Client: The target is glycine cleavage system H protein. The site of interest spans strands and loops that mix acidic and hydrophobic side chains.

Target sequence: MTYYSESHEYVRVEGEFGYIGITDYAQKALGNIVYVDMPEVDDEVTAGEDFGAVESVKAASDLTSPVSGTVVEVNDALADRPALINEDAAANWLIKVKLADLSELDALMNEEDYLATVQ

Starting minibinder, 63 residues: LAELIGHYIVMIAKIKAKIAALDMGSDKDRRKAAKLREHLEFTQRQLVEATREWMRQNGLPSN

Folding the sequences together gives this model.
């Protein structure tokens, strides 16, 4: 199941893991993405704190983690081809984390509520 | 364009702060600093280009 933050990050939960990226709405608003800054494997991320950054032809923004956890995988393809996010934001997640606290999902939106906020 | 320039200025300040918080005695933090310096240089180049374009659009000499 996928959960969404008001700052337009998502977490797709699969077991004890979460795949974190930016939403399709966010990539459309940013335009062509030219740079991403991502943490490394074994880094800790904290819900509500910055974990990386994105730059596009129109904007530069920090990326705020929707959940807390330990990074277990980084999508290295995005270092070479950040515009993959524009092609398919849901498929091109940035980091995979082992979730530290599943109760943090209660503060996030489901897809229906998120889509209502971005209309 | 002025909004984009503002985004780059803020991002540059944030990157510099992230580098300053790192422990350069740590191998992991040294690698992170190198990646952050690459990001900083990229963003600085973007700021220069955005500023030149803003000056051109406003009839000012560009550097």

Consultant: Every structure and binding outcome here is computed, with nothing measured. The starting design has no reliable placement on the target. It is our first template, meaning the best design so far, from which each variant is made and against which it is judged.

Client: What does L4V+E38L do?

Consultant: Predicted affinity is about the same, so the template stays. Binder Leu4 in helix 1 shrinks and Glu38 in helix 2 loses its charge, but placement remains uncertain.

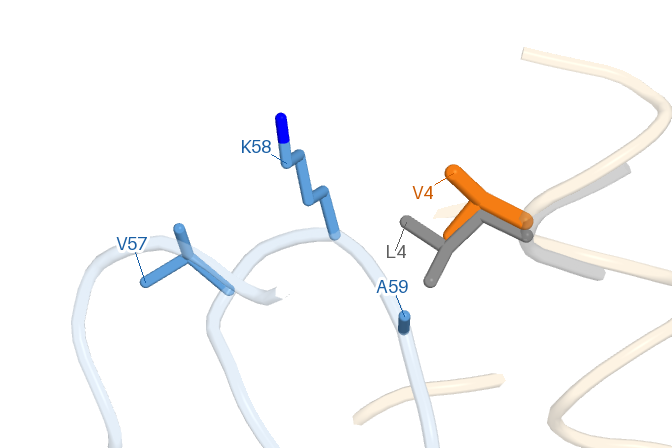
L4V near target Val57, Lys58 and Ala59, with the old side chain gray, the new one orange and target residues blue. These views use one predicted model apiece and draw its polar contacts as dashes; a bond that most other predictions lack is treated as absent in the text.

Client: And K14G, in helix 1?

Consultant: It is predicted to be tolerated, without a gain, and is not kept. Glycine removes a long, positive side chain, but neither version docks clearly enough to assign contacts.

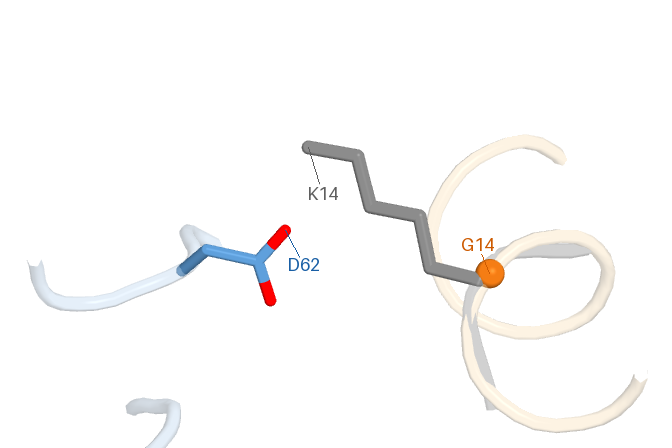
K14G beside target Asp62.

Client: What about L4G+K18M?

Consultant: Predicted affinity is lower. Helix 1 loses a hydrophobic side chain and a positive charge. Glycine may weaken the helix, but there are no dependable contacts to explain the result.

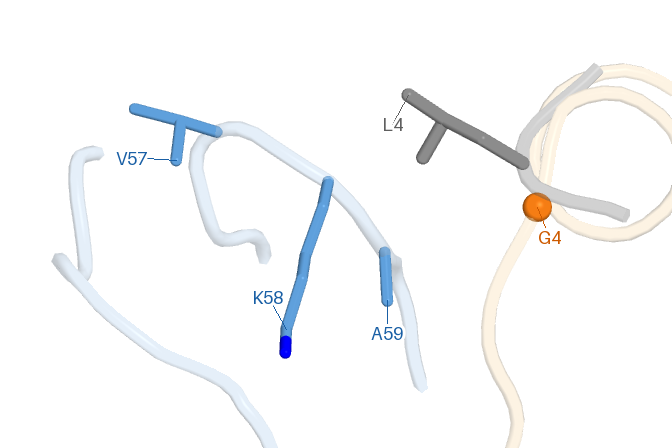
L4G with target Val57, Lys58 and Ala59.

Client: How does H7Q+K35R fare?

Consultant: The pair is computed to be favorable and becomes the template. The binder now has a defined position. Its Gln7, in helix 1, hydrogen-bonds to the backbone of target Ala60. Its Arg35, in helix 2, forms a salt bridge with target Asp37, hydrogen-bonds to the Met38 backbone and rests against Met38 and Pro39. Arginine can engage more partners at once than lysine, which may help, but neither change is tested alone.

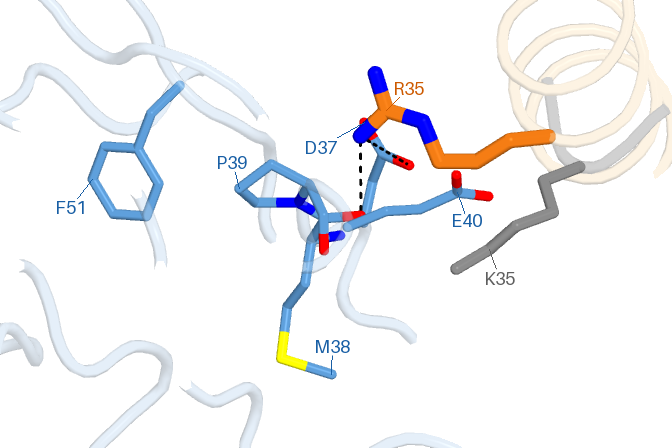
K35R among target Asp37, Met38, Pro39, Glu40 and Phe51.

Client: What happens with R31W, in helix 2?

Consultant: It is predicted to destabilize the complex. Binder Arg31 forms a salt bridge with target Glu40, which neutral tryptophan cannot replace. Placement becomes uncertain again, suggesting that this charge pair helps locate the binder.

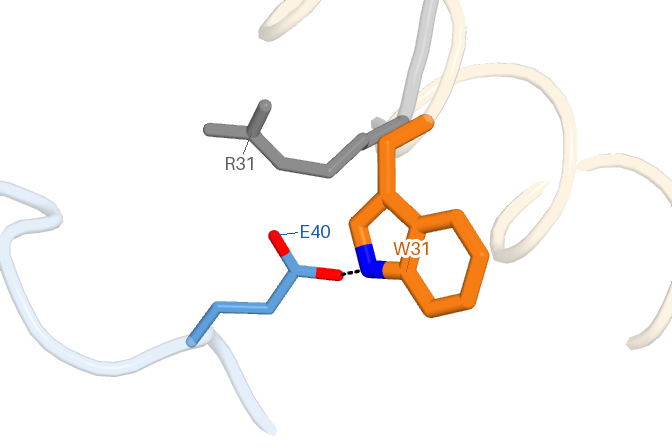
R31W beside target Glu40.

Client: And K18Y+R31Y?

Consultant: Predicted affinity is much lower. In the template, binder Lys18 only grazes target Asp50 and Asp62, while binder Arg31 pairs with target Glu40. With tyrosines, no clear binding mode remains, plausibly because two positive charges facing acidic surface are gone.

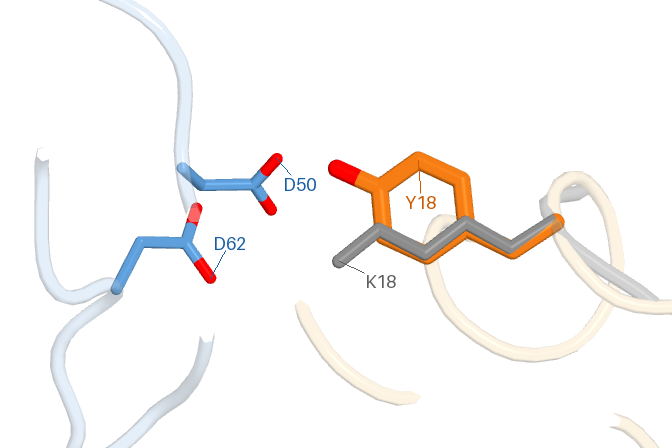
K18Y near target Asp50 and Asp62, with the variant laid onto the earlier design's pose.

Client: What of K28E+R35Q, both in helix 2?

Consultant: This variant is computed to be unfavorable, and its docking is unresolved. Binder Lys28 sits at the fringe of target Asp42 and Asp43, where glutamate could be repelled. Glutamine also cannot keep binder Arg35's salt bridge to target Asp37. Either change could be responsible.

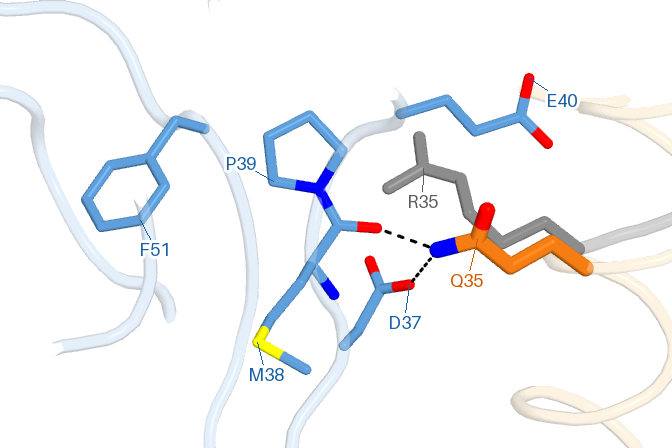
R35Q with target Asp37, Met38, Pro39, Glu40 and Phe51.

Client: How about K14Y+R31Q?

Consultant: It is predicted to be severely damaging. Binder Lys14 and Arg31 form salt bridges with target Asp62 and Glu40, respectively. Neutral replacements remove a charge pair from each helix, which may be why the binder no longer settles in place.

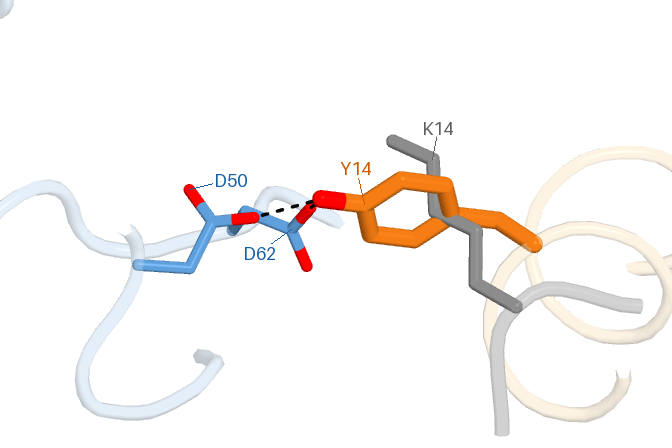
K14Y near target Asp50 and Asp62.

Client: And K14I+F42L?

Consultant: Predicted affinity is far lower, with no reliable placement. Isoleucine cannot pair with target Asp62, and leucine offers less surface than binder Phe42, which lies against target Val34, Tyr35 and Glu55 from helix 2. Both losses may matter. The earlier tolerance of K14G comes from a template with no defined interface to lose.

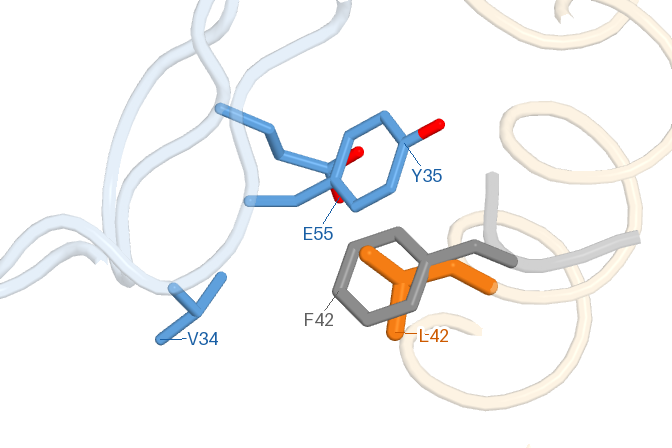
F42L with target Val34, Tyr35 and Glu55.

Client: What does Y8L+E38K give?

Consultant: Higher predicted affinity, and a new template. Binder Tyr8 in helix 1 rests on target Ala60, whereas Leu8 just brushes target Glu55 and Ala60. Binder position 38 skims target Tyr35 before and after. These contacts do not explain the gain, though a more positive binder may suit this acidic site.

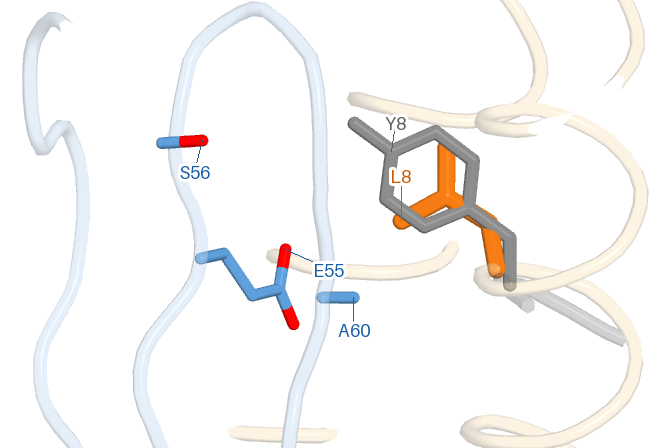
Y8L near target Glu55, Ser56 and Ala60.

Client: What about Q46Y, in helix 2?

Consultant: It is predicted to stabilize the complex greatly and is carried forward. Binder Gln46 hardly reaches target Val34 and Glu55. Tyrosine lies against target Val34 and Ser56 and hydrogen-bonds to the Ser56 backbone, so a ring with a polar tip seems well matched here. Binder Gln7 also gains contact with target Ala59.

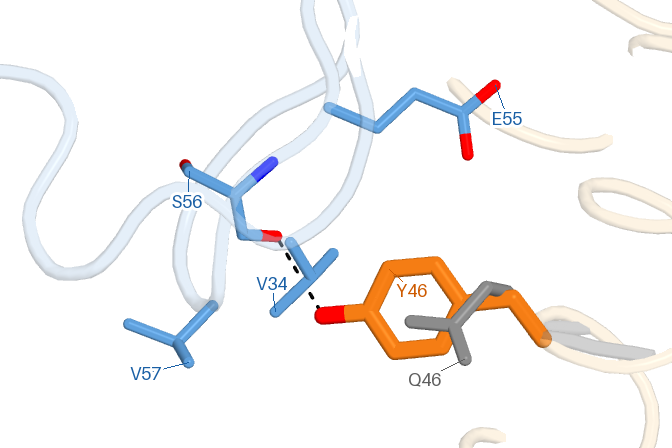
Q46Y with target Val34, Glu55, Ser56 and Val57.

Client: And M11Q+H39Y?

Consultant: Predicted affinity is essentially unchanged, so the template stands. In helix 1, binder Met11 covers target Ala53, Ala60 and Ser61, and glutamine trades that for a hydrogen bond to target Asp62. In helix 2, binder His39 contacts target Tyr35 and Asp37 and hydrogen-bonds to Glu55. Tyrosine keeps these interactions and adds packing against target Ala53 and Glu55, while binder Phe42 loses its contact with that glutamate. Gains and losses may cancel.

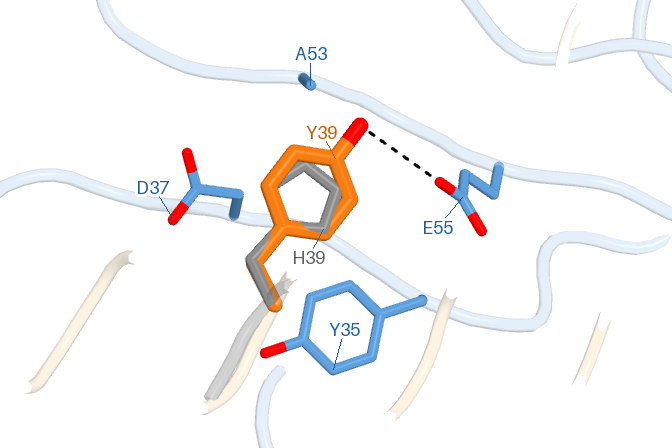
H39Y among target Tyr35, Asp37, Ala53 and Glu55.

Client: How does L8F fare?

Consultant: It is computed to be strongly unfavorable. Phenylalanine presses more fully against target Glu55 and Ala60 than leucine does, but binder Tyr46 loses its hydrogen bond and packing with target Ser56. Extra bulk here appears to disturb a more valuable interaction.

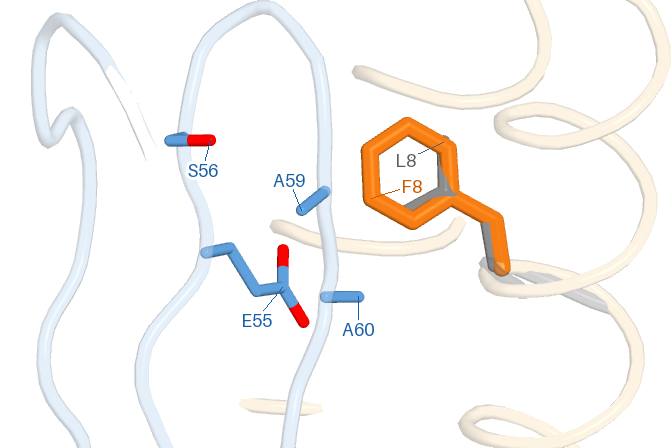
L8F near target Glu55, Ser56, Ala59 and Ala60.

Client: What happens with L4Q+Y46T?

Consultant: Predicted affinity is much lower. Binder Leu4 lies along target Lys58 and Ala59, while glutamine meets target Val57 and Lys58 and hydrogen-bonds to the Val57 backbone. Threonine, far shorter than binder Tyr46, makes no lasting target contact, and binder Met11 loses target Ala53. New interactions of binder Lys18 with target Asp62 and binder Arg35 with target Asp37 do not compensate. Losing the tyrosine is a likely cause, though this variant does not isolate it.

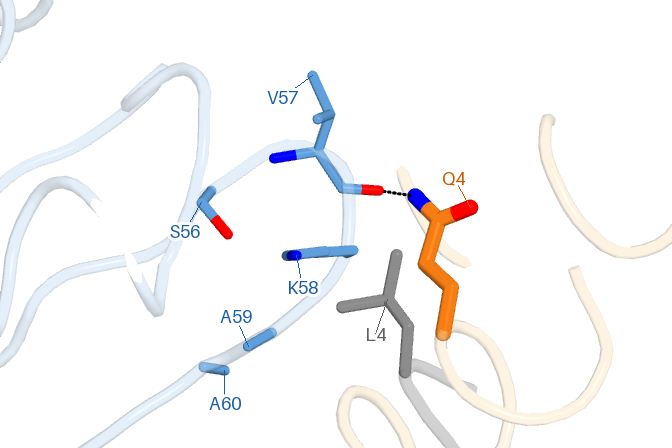
L4Q with target Ser56, Val57, Lys58, Ala59 and Ala60.

Client: And G6P+H39Y?

Consultant: The pair is predicted to be tolerated but brings no advantage, and is not kept. Binder position 6 in helix 1 has no persistent target contact as either residue. Binder Tyr39 again adds packing with target Ala53 and Glu55, while binder Met11 and Phe42 lose those respective contacts. Tyrosine may simply take over surface its neighbors already cover.

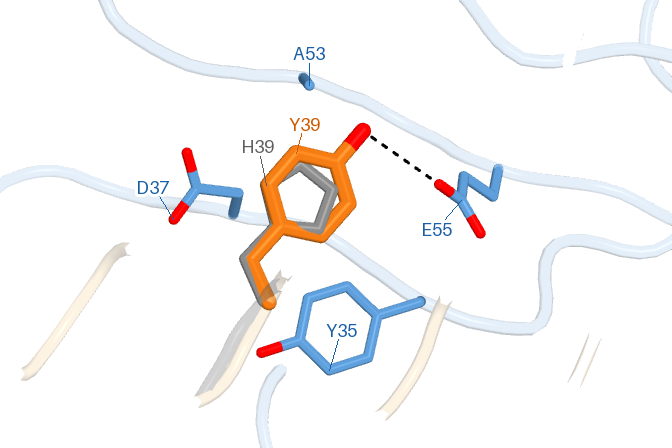
H39Y beside target Tyr35, Asp37, Ala53 and Glu55.

Client: What about L8E+R31E?

Consultant: It is predicted to destabilize the complex severely. Binder Glu8 replaces a light hydrophobic contact with a negative charge near target Glu55, and binder Glu31 faces target Glu40 where a salt bridge used to be. Binder Tyr46 also loses its packing with target Ser56. Charge repulsion is the likely explanation.

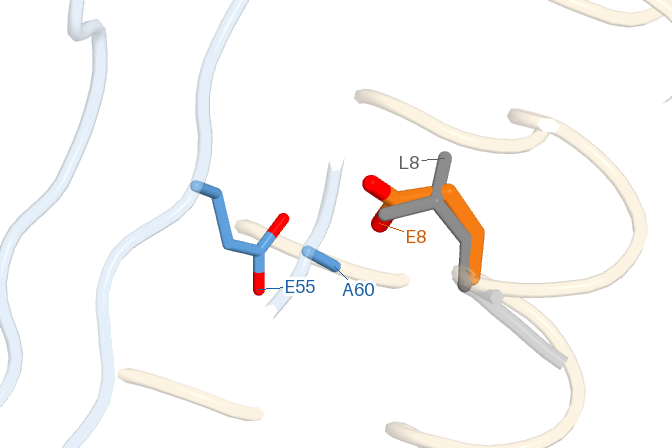
L8E near target Glu55 and Ala60.

Client: How about R35M+K38L?

Consultant: This variant is computed to be highly unfavorable. Binder Arg35 pairs with target Asp37, hydrogen-bonds to the Met38 and Phe51 backbones and leans on Met38 and Pro39. Methionine merely grazes target Glu40. Binder position 38 still only skims target Tyr35. Elsewhere, binder Arg31 loses its salt bridge, although binder Gln7 gains packing with target Ala60. The lost arginine network probably matters most, but both changes remove positive charge.

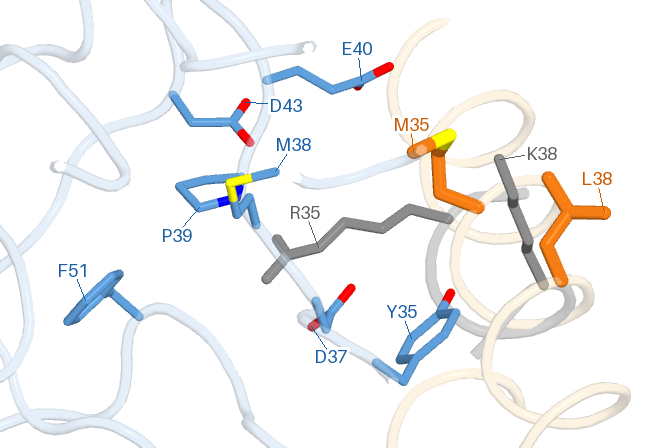
R35M+K38L with target Tyr35, Asp37, Met38, Pro39, Glu40, Asp43 and Phe51.

Client: And Q7I+F42W?

Consultant: Predicted affinity is far lower. Isoleucine contacts target Ala59 and Ala60, but its side chain cannot make binder Gln7's hydrogen bond to the target backbone. Tryptophan meets the same target residues as binder Phe42. Binder Leu4 shifts from target Ala59 to Val57, binder Met11 loses target Ala53, and binder Lys18 gains a salt bridge with target Asp62. The missing hydrogen bond or the larger ring could be to blame.

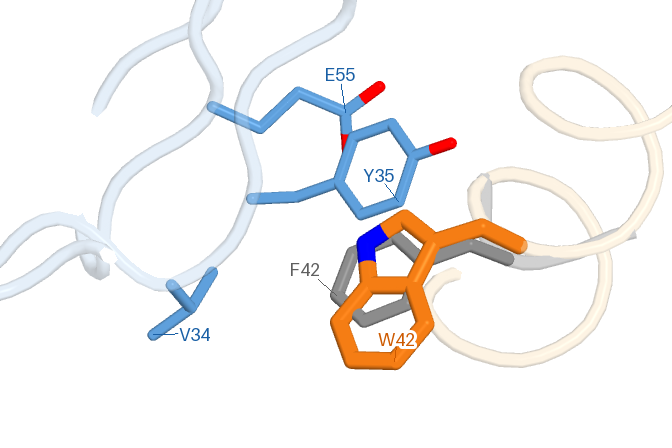
F42W with target Val34, Tyr35 and Glu55.

Client: Which design comes out best overall?

Consultant: The template carrying H7Q+Y8L+K35R+E38K+Q46Y. Its predicted affinity is far higher than the starting design's, and its interface is modelled with confidence.

Final sequence: LAELIGQLIVMIAKIKAKIAALDMGSDKDRRKAARLRKHLEFTQRYLVEATREWMRQNGLPSN

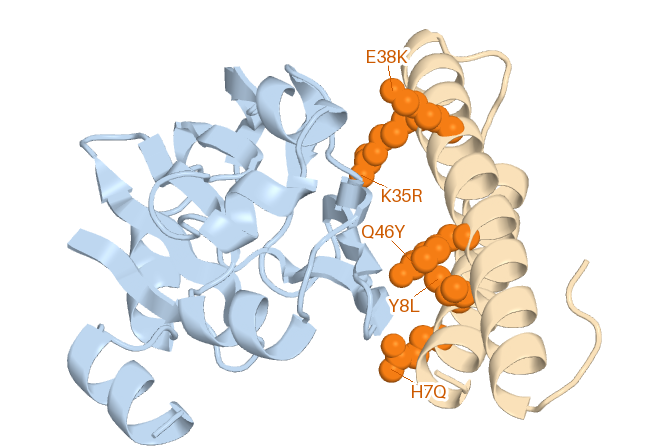
The whole final complex, with the target pale blue, the binder pale orange and side chains that differ from the start as orange spheres.

Client: So what does this target want from a binder?

Consultant: The predictions favor positive side chains facing its acidic ones. Binder Lys14, Lys18, Arg31 and Arg35 pair with target Asp62, Asp50, Glu40 and Asp37, respectively. They also favor side chains that hydrogen-bond to the target backbone, as binder Gln7, Arg35 and Tyr46 do.

For packing, they favor aromatic binder Phe42 and Tyr46 around target Val34, with hydrophobic binder Leu4 and Met11 along the target stretch from Lys58 to Ser61. Binder His39 and Thr43 supply hydrogen bonds to target Glu55. Tyrosine appears tolerated at binder position 39, including alongside glutamine at 11.

They argue against placing acidic residues opposite the target's own, removing the salt-bridging charges, or putting a bulky ring at binder position 8. Variants that replace binder Gln7, Phe42 or Tyr46 also have much lower predicted affinity, though each carries a second change. An added contact seems worthwhile only when it leaves the important existing ones intact.